# Changing an antibody Fv against a C_GCAxxG_C_C family protein

The target is a C_GCAxxG_C_C family protein from Akkermansiaceae, or possibly one domain of it.

Target sequence: MERIEQALATFRQKPLMYNCAQTVCAAFGREDLVESMASCGGGRAPEGTCGALYGAMQVMPEKSAALLAAFVAANGASTCRELKGCNRVPCQECVRRAASILVELGA

The site is an alanine-rich helical surface with adjoining loops and several charged residues. The binder is an antibody Fv, whose VH and VL chains are each numbered sequentially.

Starting design: VH: QVQLQQSGPELVRPGVSVKISCKGSGYTKELIVDHWVKQSHAESLEWIGVIWPYMGGINYNQKFKDKATMTVDISSSTAYLELARLTSEDSAIYYCARFQLGPELKIYWGQGTLVTVSS VL: DIVMTQTPKFLLVSAGDKVTITCKASQSYSKLVTWYQQKPGQSPKLLIYYANKRATGVPDRFTGSGYGTDFTFTISTVQAEDLAVYFCQQLSSRPNTFGGGTKVEIK

Backbone model:
Amino acid sequence: MERIEQALATFRQKPLMYNCAQTVCAAFGREDLVESMASCGGGRAPEGTCGALYGAMQVMPEKSAALLAAFVAANGASTCRELKGCNRVPCQECVRRAASILVELGA
Amino acid sequence: QVQLQQSGPELVRPGVSVKISCKGSGYTKELIVDHWVKQSHAESLEWIGVIWPYMGGINYNQKFKDKATMTVDISSSTAYLELARLTSEDSAIYYCARFQLGPELKIYWGQGTLVTVSS
Amino acid sequence: DIVMTQTPKFLLVSAGDKVTITCKASQSYSKLVTWYQQKPGQSPKLLIYYANKRATGVPDRFTGSGYGTDFTFTISTVQAEDLAVYFCQQLSSRPNTFGGGTKVEIK
């Protein structure tokens, strides 16, 4: 819970320091991943994957299938286009859900 | 092995609503979600939707959005599927499936609830 | 919607035969494919999850694989108790569609 609230606080900062993927990685102590995630915001992650979800998958790559399954169950989709268009899931909620699932998976 | 217990069969007239219950061992972890599935015949499974009690996710198949309503009572570990304005096309077996999402996926199925809509 | 095209629809085989069932997804997505067995009068039973992982207690003769849009389920040496309808399901996008099923009969 504490890491989830820190991720949300980081994402709400003005000016925005990190994109969704960087925010999730940083919140879970993975500063080593933050630079590599710089190009994964705004739908630019592979296959258009939500940046928050993509970042979480890099935090725990061995559990990425479970992460994806849980994220889709909560939000209905995994791509930025689907999440923002048909499902209308805001970026903050994507960060919250991804971080929450990581905590439940033992990150 | 955990088994979900669904409410008994329903024989109803067109236009009536029914509410199917599905009770299990509980929502002890946040990565537990309930799926609902319609089986019209042996080779036809249709996904109705998924509900995630603790994280507030509810996602319907668009086909069922105006037909089906999923709810959960966390304190009683019971999921519900309500079907509105039944027609003969709604006659089917309805299953609940409780997914425990994790590195190992576990799925617990209810026994099914037969809904028969007769004129 | 992702359409899961499952083939064949029907197999009549002898005990000891190899059974191969395929599901082809209409769009590229993750490895969130499950395979179920449904024996007459019973609820579905999970056999394979995340495309290639065998559920606990499922015999070794049941395997799954897949890449891109093509997913395969195999019974290496079919036995009399394997008489069932088999289904694939994708969990990557709403709606979480099922394949059309494959009825396997043993002569």
């Amino acid at each position: 819970m504490e890491r989830i609230e820190q991720a949300l606080a980081t994402f709400r900062q003005k000016p925005l320091m990190y994109n969704c993927a960087q925010t999730v990685c940083a919140a879970f102590g993975r500063e080593d991943l933050v630079e590599s995630m710089a190009s994964c915001g705004g739908g630019r992650a592979p296959e258009g994957t939500c940046g928050a979800l993509y970042g979480a998958m890099q935090v725990m790559p061995e559990k990425s299938a479970a992460l994806l399954a849980a994220f889709v169950a909560a939000n209905g989709a995994s791509t930025c286009r689907e999440l923002k268009g048909c499902n209308r899931v805001p970026c903050q909620e994507c960060v919250r859900r991804a971080a929450s699932i990581l905590v439940e998976l033992g990150a | 092995q955990v088994q979900l217990q669904q409410s008994g069969p329903e024989l109803v007239r067109p236009g009536v609503s029914v509410k199917i219950s599905c009770k299990g061992s509980g929502y002890t972890k946040e990565l537990i979600v309930d799926h609902w599935v319609k089986q019209s015949h042996a080779e036809s499974l249709e996904w109705i939707g998924v509900i995630w009690p603790y994280m507030g996710g509810i996602n319907y198949n668009q086909k069922f959005k105006d037909k089906a309503t999923m709810t959960v009572d966390i304190s009683s570990s019971t999921a519900y599927l309500e079907l509105a304005r039944l027609t003969s096309e709604d006659s089917a077996i309805y299953y609940c499936a409780r997914f425990q999402l994790g590195p190992e996926l576990k799925i617990y199925w209810g026994q099914g609830t037969l809904v028969t809509v007769s004129s | 919607d992702i359409v899961m095209t499952q083939t064949p629809k029907f197999l009549l085989v002898s005990a000891g035969d190899k059974v191969t069932i395929t599901c082809k997804a209409s769009q590229s997505y993750s490895k969130l494919v499950t395979w179920y067995q449904q024996k007459p009068g019973q609820s579905p039973k999970l056999l394979i999850y995340y495309a290639n992982k065998r559920a606990t207690g499922v015999p070794d003769r049941f395997t799954g694989s897949g890449y891109g849009t093509d997913f395969t389920f195999t019974i290496s040496t079919v036995q009399a108790e394997d008489l069932a309808v088999y289904f694939c399901q994708q969990l990557s996008s709403r709606p979480n569609t099922f394949g059309g099923g494959t009825k396997v009969e043993i002569k």

All structures and binding effects here are computed rather than measured, and may be mistaken. Each step changes the running best, which begins as the starting design.

## Step 1: VH Gly57 to Asp, Gly102 to Leu and Pro103 to Met

Predicted binding after these changes is worse than that of the running best. Beforehand, VH Gly57 grazes target Ala74 and Arg97, Gly102 grazes target Ala66, and Pro103 rests against target Lys63. The variant cannot be placed reliably, so no single change can be blamed.

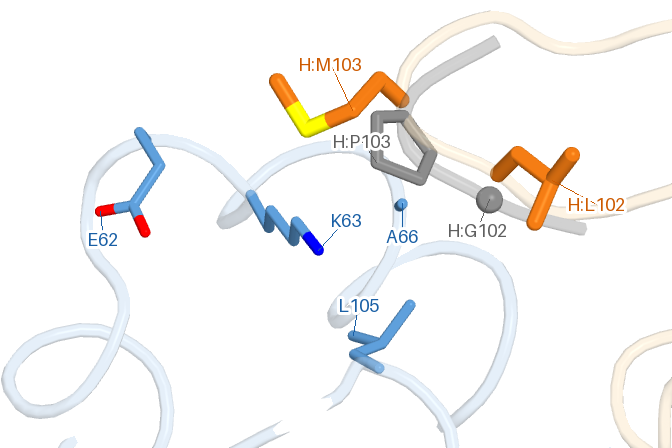
VH Pro103 to Met and Gly102 to Leu near target Glu62, Lys63, Ala66 and Leu105, with old side chains gray, new ones orange and target residues blue. Dashes in these pictures mark polar contacts in a single prediction; some don't hold up in repeat predictions, and the text doesn't count them.

## Step 2: VH Leu31 to Glu, VL Ser28 to Asn and VL Tyr50 to Ile

Checked in silico, this trio looks like a downgrade. VH Leu31 lies against target Glu104 and Leu105, VL Tyr50 covers target Ala65, and VL Ser28 has no lasting contact. A glutamate beside target Glu104 could be repelled, but the variant's position is too uncertain to tell.

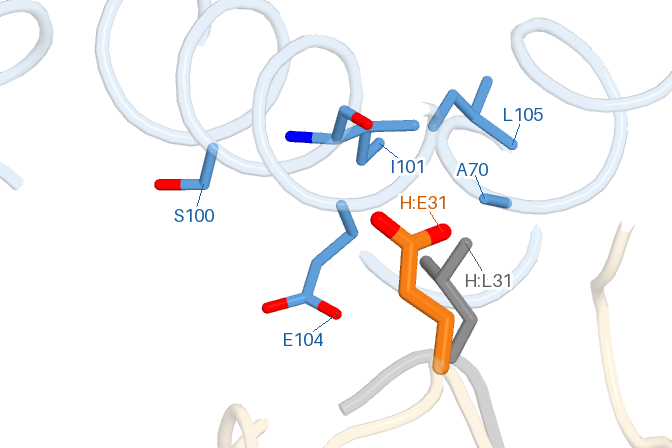
VH Leu31 to Glu, overlaid on the earlier design's pose, near target Ile101, Glu104 and Leu105.

## Step 3: VH Gly102 to Ile, VL Leu91 to Asp and VL Ser93 to Pro

With these changes, predicted binding weakens. In the running best, VH Gly102 skims target Ala66, VL Leu91 skims target Val72, and VL Ser93 hydrogen-bonds to target Glu82. Proline cannot donate that bond, and aspartate is a poor neighbor for valine. Either could matter, though no dependable structure emerges.

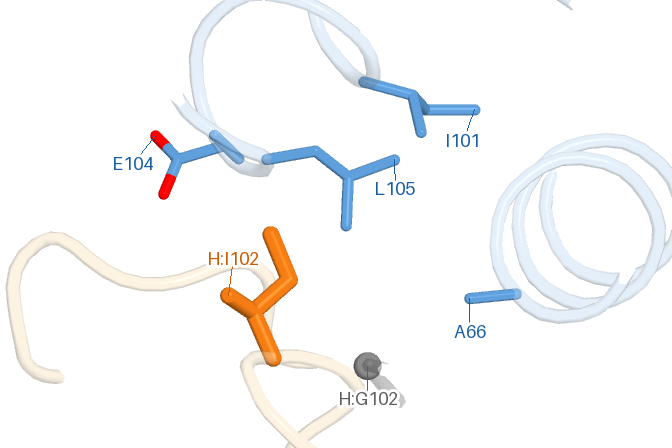
VH Gly102 to Ile near target Ala66, Ile101, Glu104 and Leu105.

## Step 4: VH Gly57 to Val and VL Ser92 to Gly

Basically, this pair pushes predicted binding upward. VH Val57 settles against target Ala74, a nonpolar match that glycine only approaches. VL Gly92 keeps serine's light contact with target Val72 and Ser78 and also brushes Gly76 and Ala77, perhaps because a smaller residue lets the loops approach.

The gain comes despite VH Trp52 leaving target Ile101 and VH Asn59 losing its hydrogen bond to the target's Ala74 backbone. The changes share the credit, and both are carried forward.

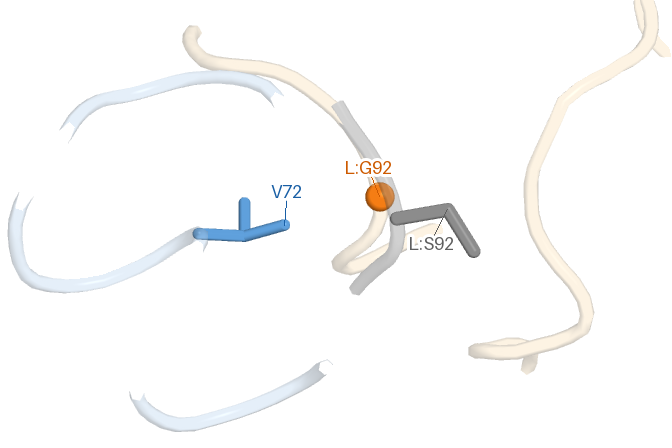
VL Ser92 to Gly beside target Val72.

## Step 5: VH Pro103 to Gly and VL Asn96 to Phe

When these enter the running best, predicted binding declines sharply. VH Pro103 sits against target Lys63, while VL Asn96 has no regular partner. Trading rigid proline for flexible glycine may loosen CDR-H3, but the new complex is too poorly defined to show this.

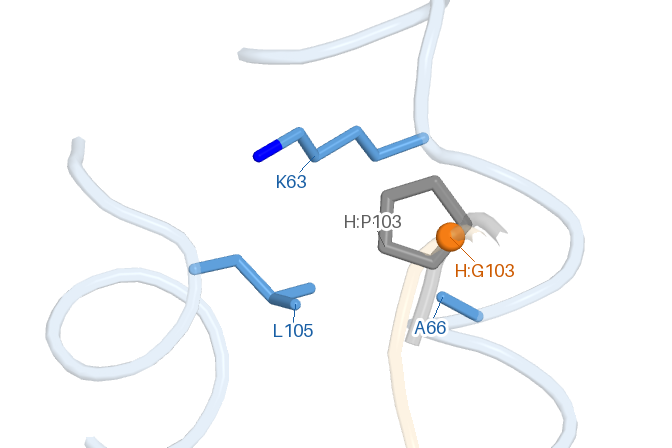
VH Pro103 to Gly near target Lys63, Ala66 and Leu105.

## Step 6: VH Leu31 to Phe and VL Asn96 to Phe

Modelled binding after this pair is worse than that of the running best. VH Phe31 meets target Glu104 and Leu105 just as leucine does, VL Phe96 reaches target Val72, and VL Tyr50 gains target Ala69. These contacts do not explain the loss. Since Phe96 also appears in step 5, the steeper fall there casts suspicion on replacing VH Pro103.

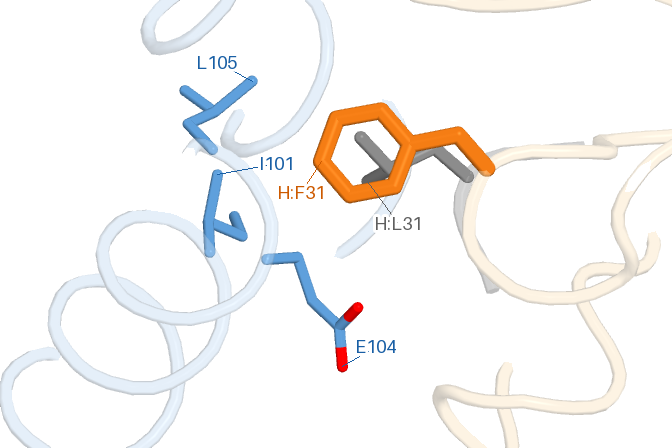
VH Leu31 to Phe near target Ile101, Glu104 and Leu105.

## Step 7: VH Pro103 to Asp and VL Tyr50 to Ile

In silico, this pair looks like a major downgrade. It removes the rings lying against target Lys63 and Ala65, respectively, and yields no trustworthy placement. Aspartate could in principle pair with the lysine, but nothing here suggests that it makes up for those losses.

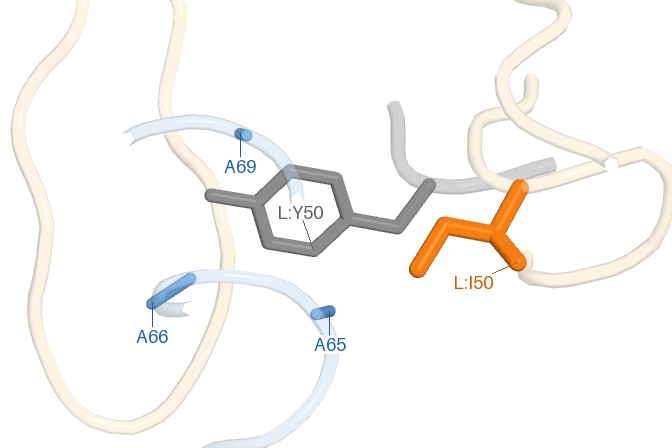
VL Tyr50 to Ile near target Ala65, Ala66 and Ala69.

## Step 8: VH Tyr54 to Ser, VH Gly102 to Leu and VL Arg94 to Thr

With these changes, predicted binding improves greatly. VH Leu102 reaches target Lys63 and Leu105, whose hydrocarbon portions suit leucine, whereas glycine only brushes target Ala66. VL Thr94 keeps arginine's contact and backbone pairing with target Gly76, and trades a hydrogen bond to the target's Asn75 backbone for one to that of Gly76. VH position 54 has no steady contact either way.

Elsewhere, VH Val50 meets target Ala73, VH Trp52 regains target Ile101, and VH Met55 forms a backbone hydrogen bond to target Arg97. VH Glu30 leaves target Glu104, probably easing repulsion, while VH Leu31 loses target Leu105.

All three changes are carried forward, with none isolated as the cause. Leu102 also appears in step 1, so a losing combination need not condemn each member.

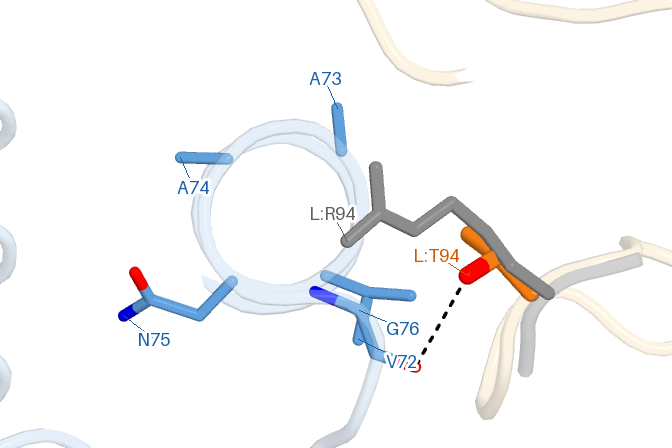
VL Arg94 to Thr beside target Val72, Ala73, Ala74, Asn75 and Gly76.

## Step 9: VH Leu102 to Tyr

Basically, tyrosine pushes computed binding downward. It keeps leucine's contacts with target Lys63 and Leu105, adds Ala66 and hydrogen-bonds to Lys63. However, VH Met55 loses target Arg97 and Glu104, and VH Leu101 loses target Ala66. The bulky ring may shift its neighbors at a cost that new contacts do not repay.

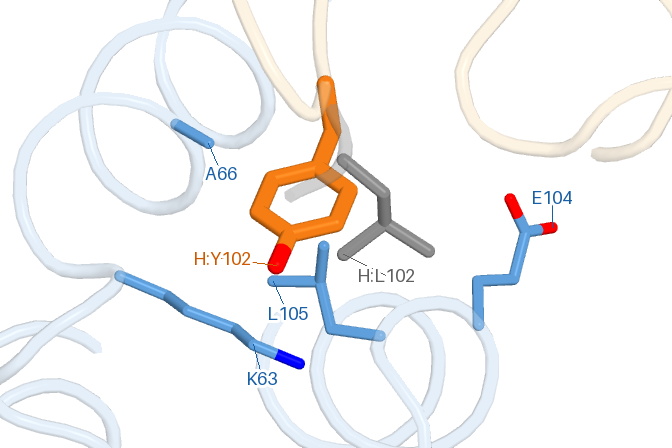
VH Leu102 to Tyr near target Lys63, Ala66, Glu104 and Leu105.

## Step 10: VH Pro103 to Glu, VL Tyr29 to Phe and VL Tyr50 to Val

When these are introduced, predicted binding declines steeply. VH Glu103 still touches target Lys63 but lacks the hydrogen bond that proline's backbone now makes there. VL Val50 keeps target Ala65 but loses Leu68, and VL Phe29 gives up a faint contact with target Glu47.

VH Leu102 also loses both its partners, and VH Leu105 leaves target Ala66. This suggests a disturbed CDR-H3, although the changes cannot be separated.

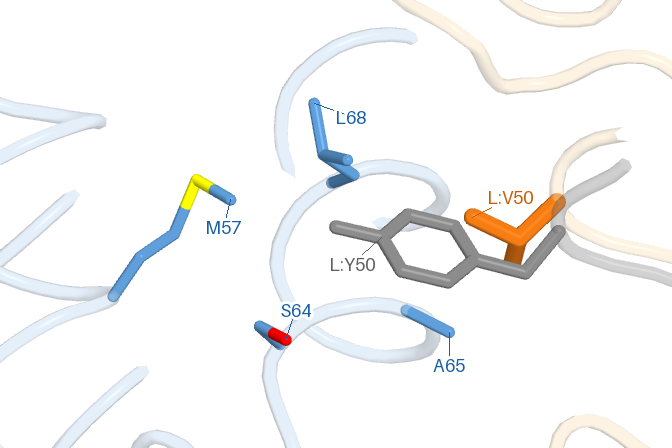
VL Tyr50 to Val near target Met57, Ser64, Ala65 and Leu68.

## Step 11: VL Gly92 to Pro

Predicted binding after this change is far worse than that of the running best. VL Gly92 by now hydrogen-bonds through its backbone to target Ser78, whereas proline only skims target Val72, Ala77 and Ser78. Proline has no backbone NH and restricts the chain's shape, which probably spoils the pairing. VH Met55 and Leu101 lose contacts too.

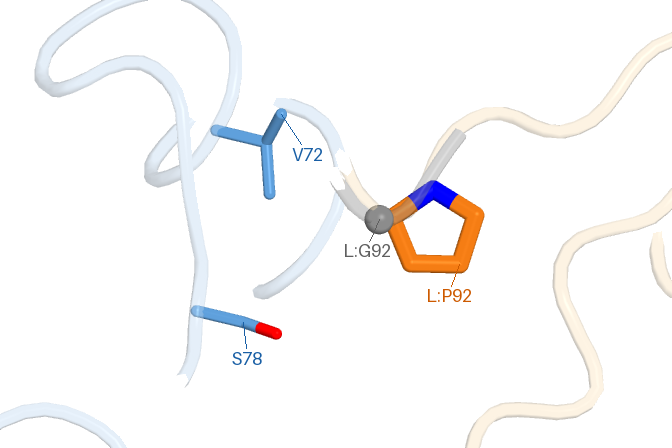
VL Gly92 to Pro near target Val72 and Ser78.

## Step 12: VL Thr94 to Leu

Checked computationally, leucine looks like a wash. It keeps the backbone pairing with target Gly76, drops threonine's additional hydrogen bond, and gains nonpolar contact with target Val72 and Ala73. The exchange appears even, and threonine stays.

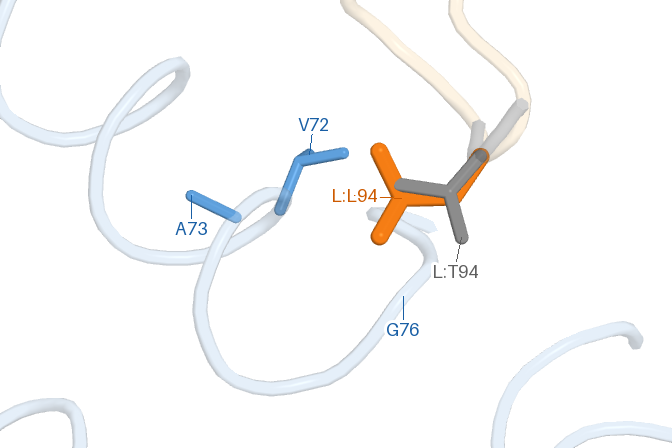
VL Thr94 to Leu near target Val72, Ala73 and Gly76.

## Step 13: VH Val57 to Asn

With asparagine here, modelled binding weakens. It touches target Ala74 as valine does and adds hydrogen bonds to that residue's backbone and to target Arg97. Meanwhile, VH Met55 loses its own bond to Arg97 and its contact with target Glu104. Polar groups must shed water to bond, so the new links may not cover those losses.

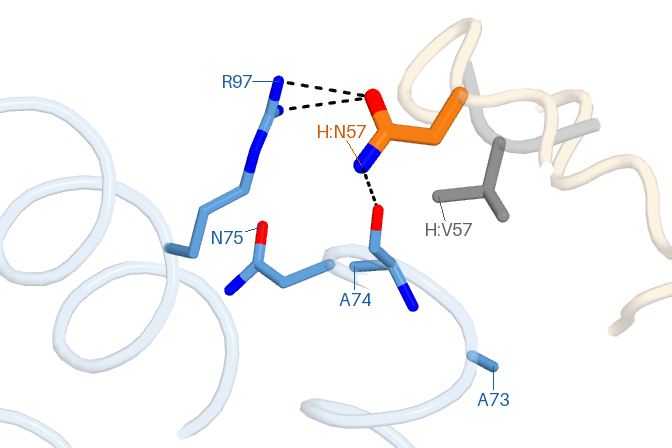
VH Val57 to Asn near target Ala73, Ala74, Asn75 and Arg97.

## Step 14: VH Leu101 to Gln and Leu105 to Arg

Basically, this pair pushes predicted binding far downward. VH Leu101 lies against target Ala66 and Leu105, while VH Leu105 covers target Ala65, Ala66 and Ala69. The variant has no reliable placement, but polar and charged replacements plausibly suit this nonpolar patch poorly.

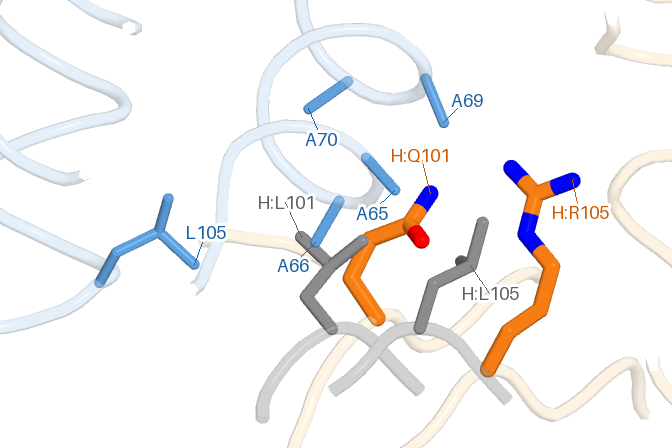
VH Leu101 to Gln and Leu105 to Arg near target Ala65, Ala66, Ala69, Ala70 and Leu105.

## Step 15: VL Leu32 to Ala

When alanine is introduced, predicted binding improves. Leucine presses against target Leu68 and Ala69, while alanine only grazes Leu68, and VL Gln27 gains contact with target Glu82. Removing bulk may let VL seat more comfortably, though the contacts alone do not establish that. The change is carried forward.

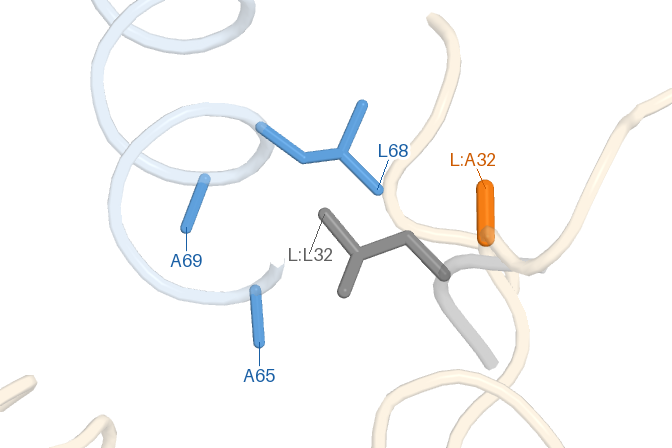
VL Leu32 to Ala near target Ala65, Leu68 and Ala69.

## Step 16: VH Leu102 to Lys

Computed binding after this change is on par with that of the running best. Lysine keeps target Leu105 but loses target Lys63, while VH Leu101 trades target Leu105 for Ala70 and VH Met55 leaves target Glu104. Lysine's flexible hydrocarbon stem may stand in for leucine better than a tyrosine ring does. Leucine stays.

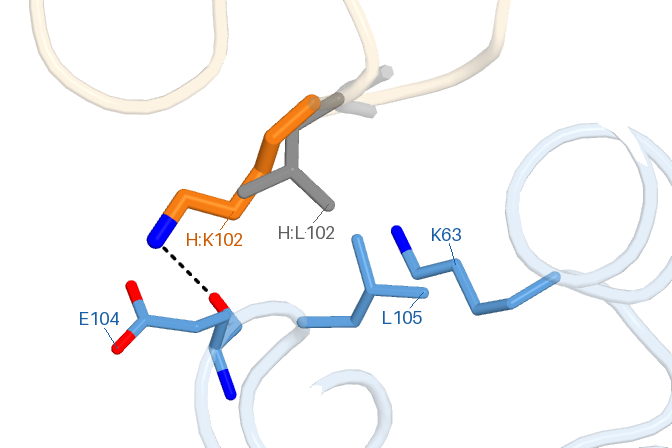
VH Leu102 to Lys near target Lys63, Glu104 and Leu105.

## Step 17: VH Leu105 to Trp

Tested in silico, tryptophan looks like a downgrade. It covers target Ala65, Ala66 and Ala69, as leucine does, but VH Phe99 loses target Ala69 and VH Leu101 loses target Leu105. VL Tyr29 gains target Thr79 and Glu82, apparently without compensating. The large ring may crowd its neighbors.

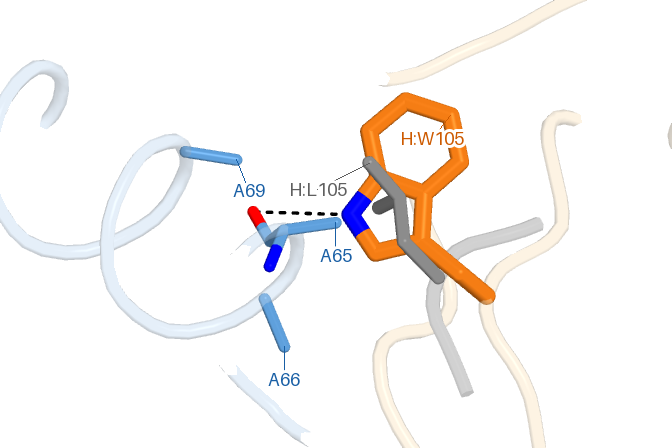
VH Leu105 to Trp near target Ala65, Ala66 and Ala69.

## The resulting design

The overall best is the design from step 15, carrying VH Ser54, Val57 and Leu102 with VL Ala32, Gly92 and Thr94. Its interface is modelled with confidence, and it is predicted to bind far better than the starting design.

Final design: VH: QVQLQQSGPELVRPGVSVKISCKGSGYTKELIVDHWVKQSHAESLEWIGVIWPSMGVINYNQKFKDKATMTVDISSSTAYLELARLTSEDSAIYYCARFQLLPELKIYWGQGTLVTVSS VL: DIVMTQTPKFLLVSAGDKVTITCKASQSYSKAVTWYQQKPGQSPKLLIYYANKRATGVPDRFTGSGYGTDFTFTISTVQAEDLAVYFCQQLGSTPNTFGGGTKVEIK

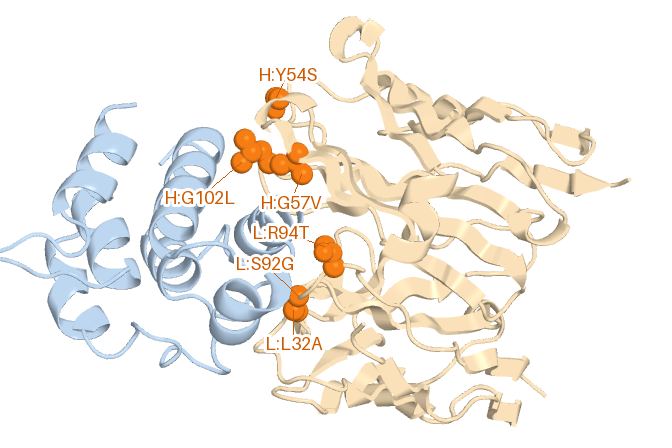
The whole final complex, with the target pale blue, the binder pale orange and side chains that differ from the start as orange spheres.

## What this target wants from a binder

On the helical surface, the predictions favor nonpolar side chains of moderate size. VH Leu101, Leu102 and Leu105 cover target Lys63, Ala65, Ala66, Ala69 and Leu105, with lysine also tolerated at VH 102. VH Val57 meets target Ala74, beside VH Trp52 on target Ala70 and Ile101. Small alanine is favored at VL 32. VH Pro103 and VL Tyr50 seem worth keeping, since every variant replacing either fares worse, though neither is changed alone.

At the target's loop, the predictions favor backbone pairing, VL Gly92 with target Ser78 and VL 94 with target Gly76, where threonine and leucine serve about equally. VL Gln27 and Ser93 supply hydrogen bonds to target Glu82.

The predictions disfavor proline at VL 92, tyrosine at VH 102, tryptophan at VH 105, asparagine at VH 57, and making VH 101 and 105 polar together. An added contact or hydrogen bond is best judged alongside what the neighboring residues lose.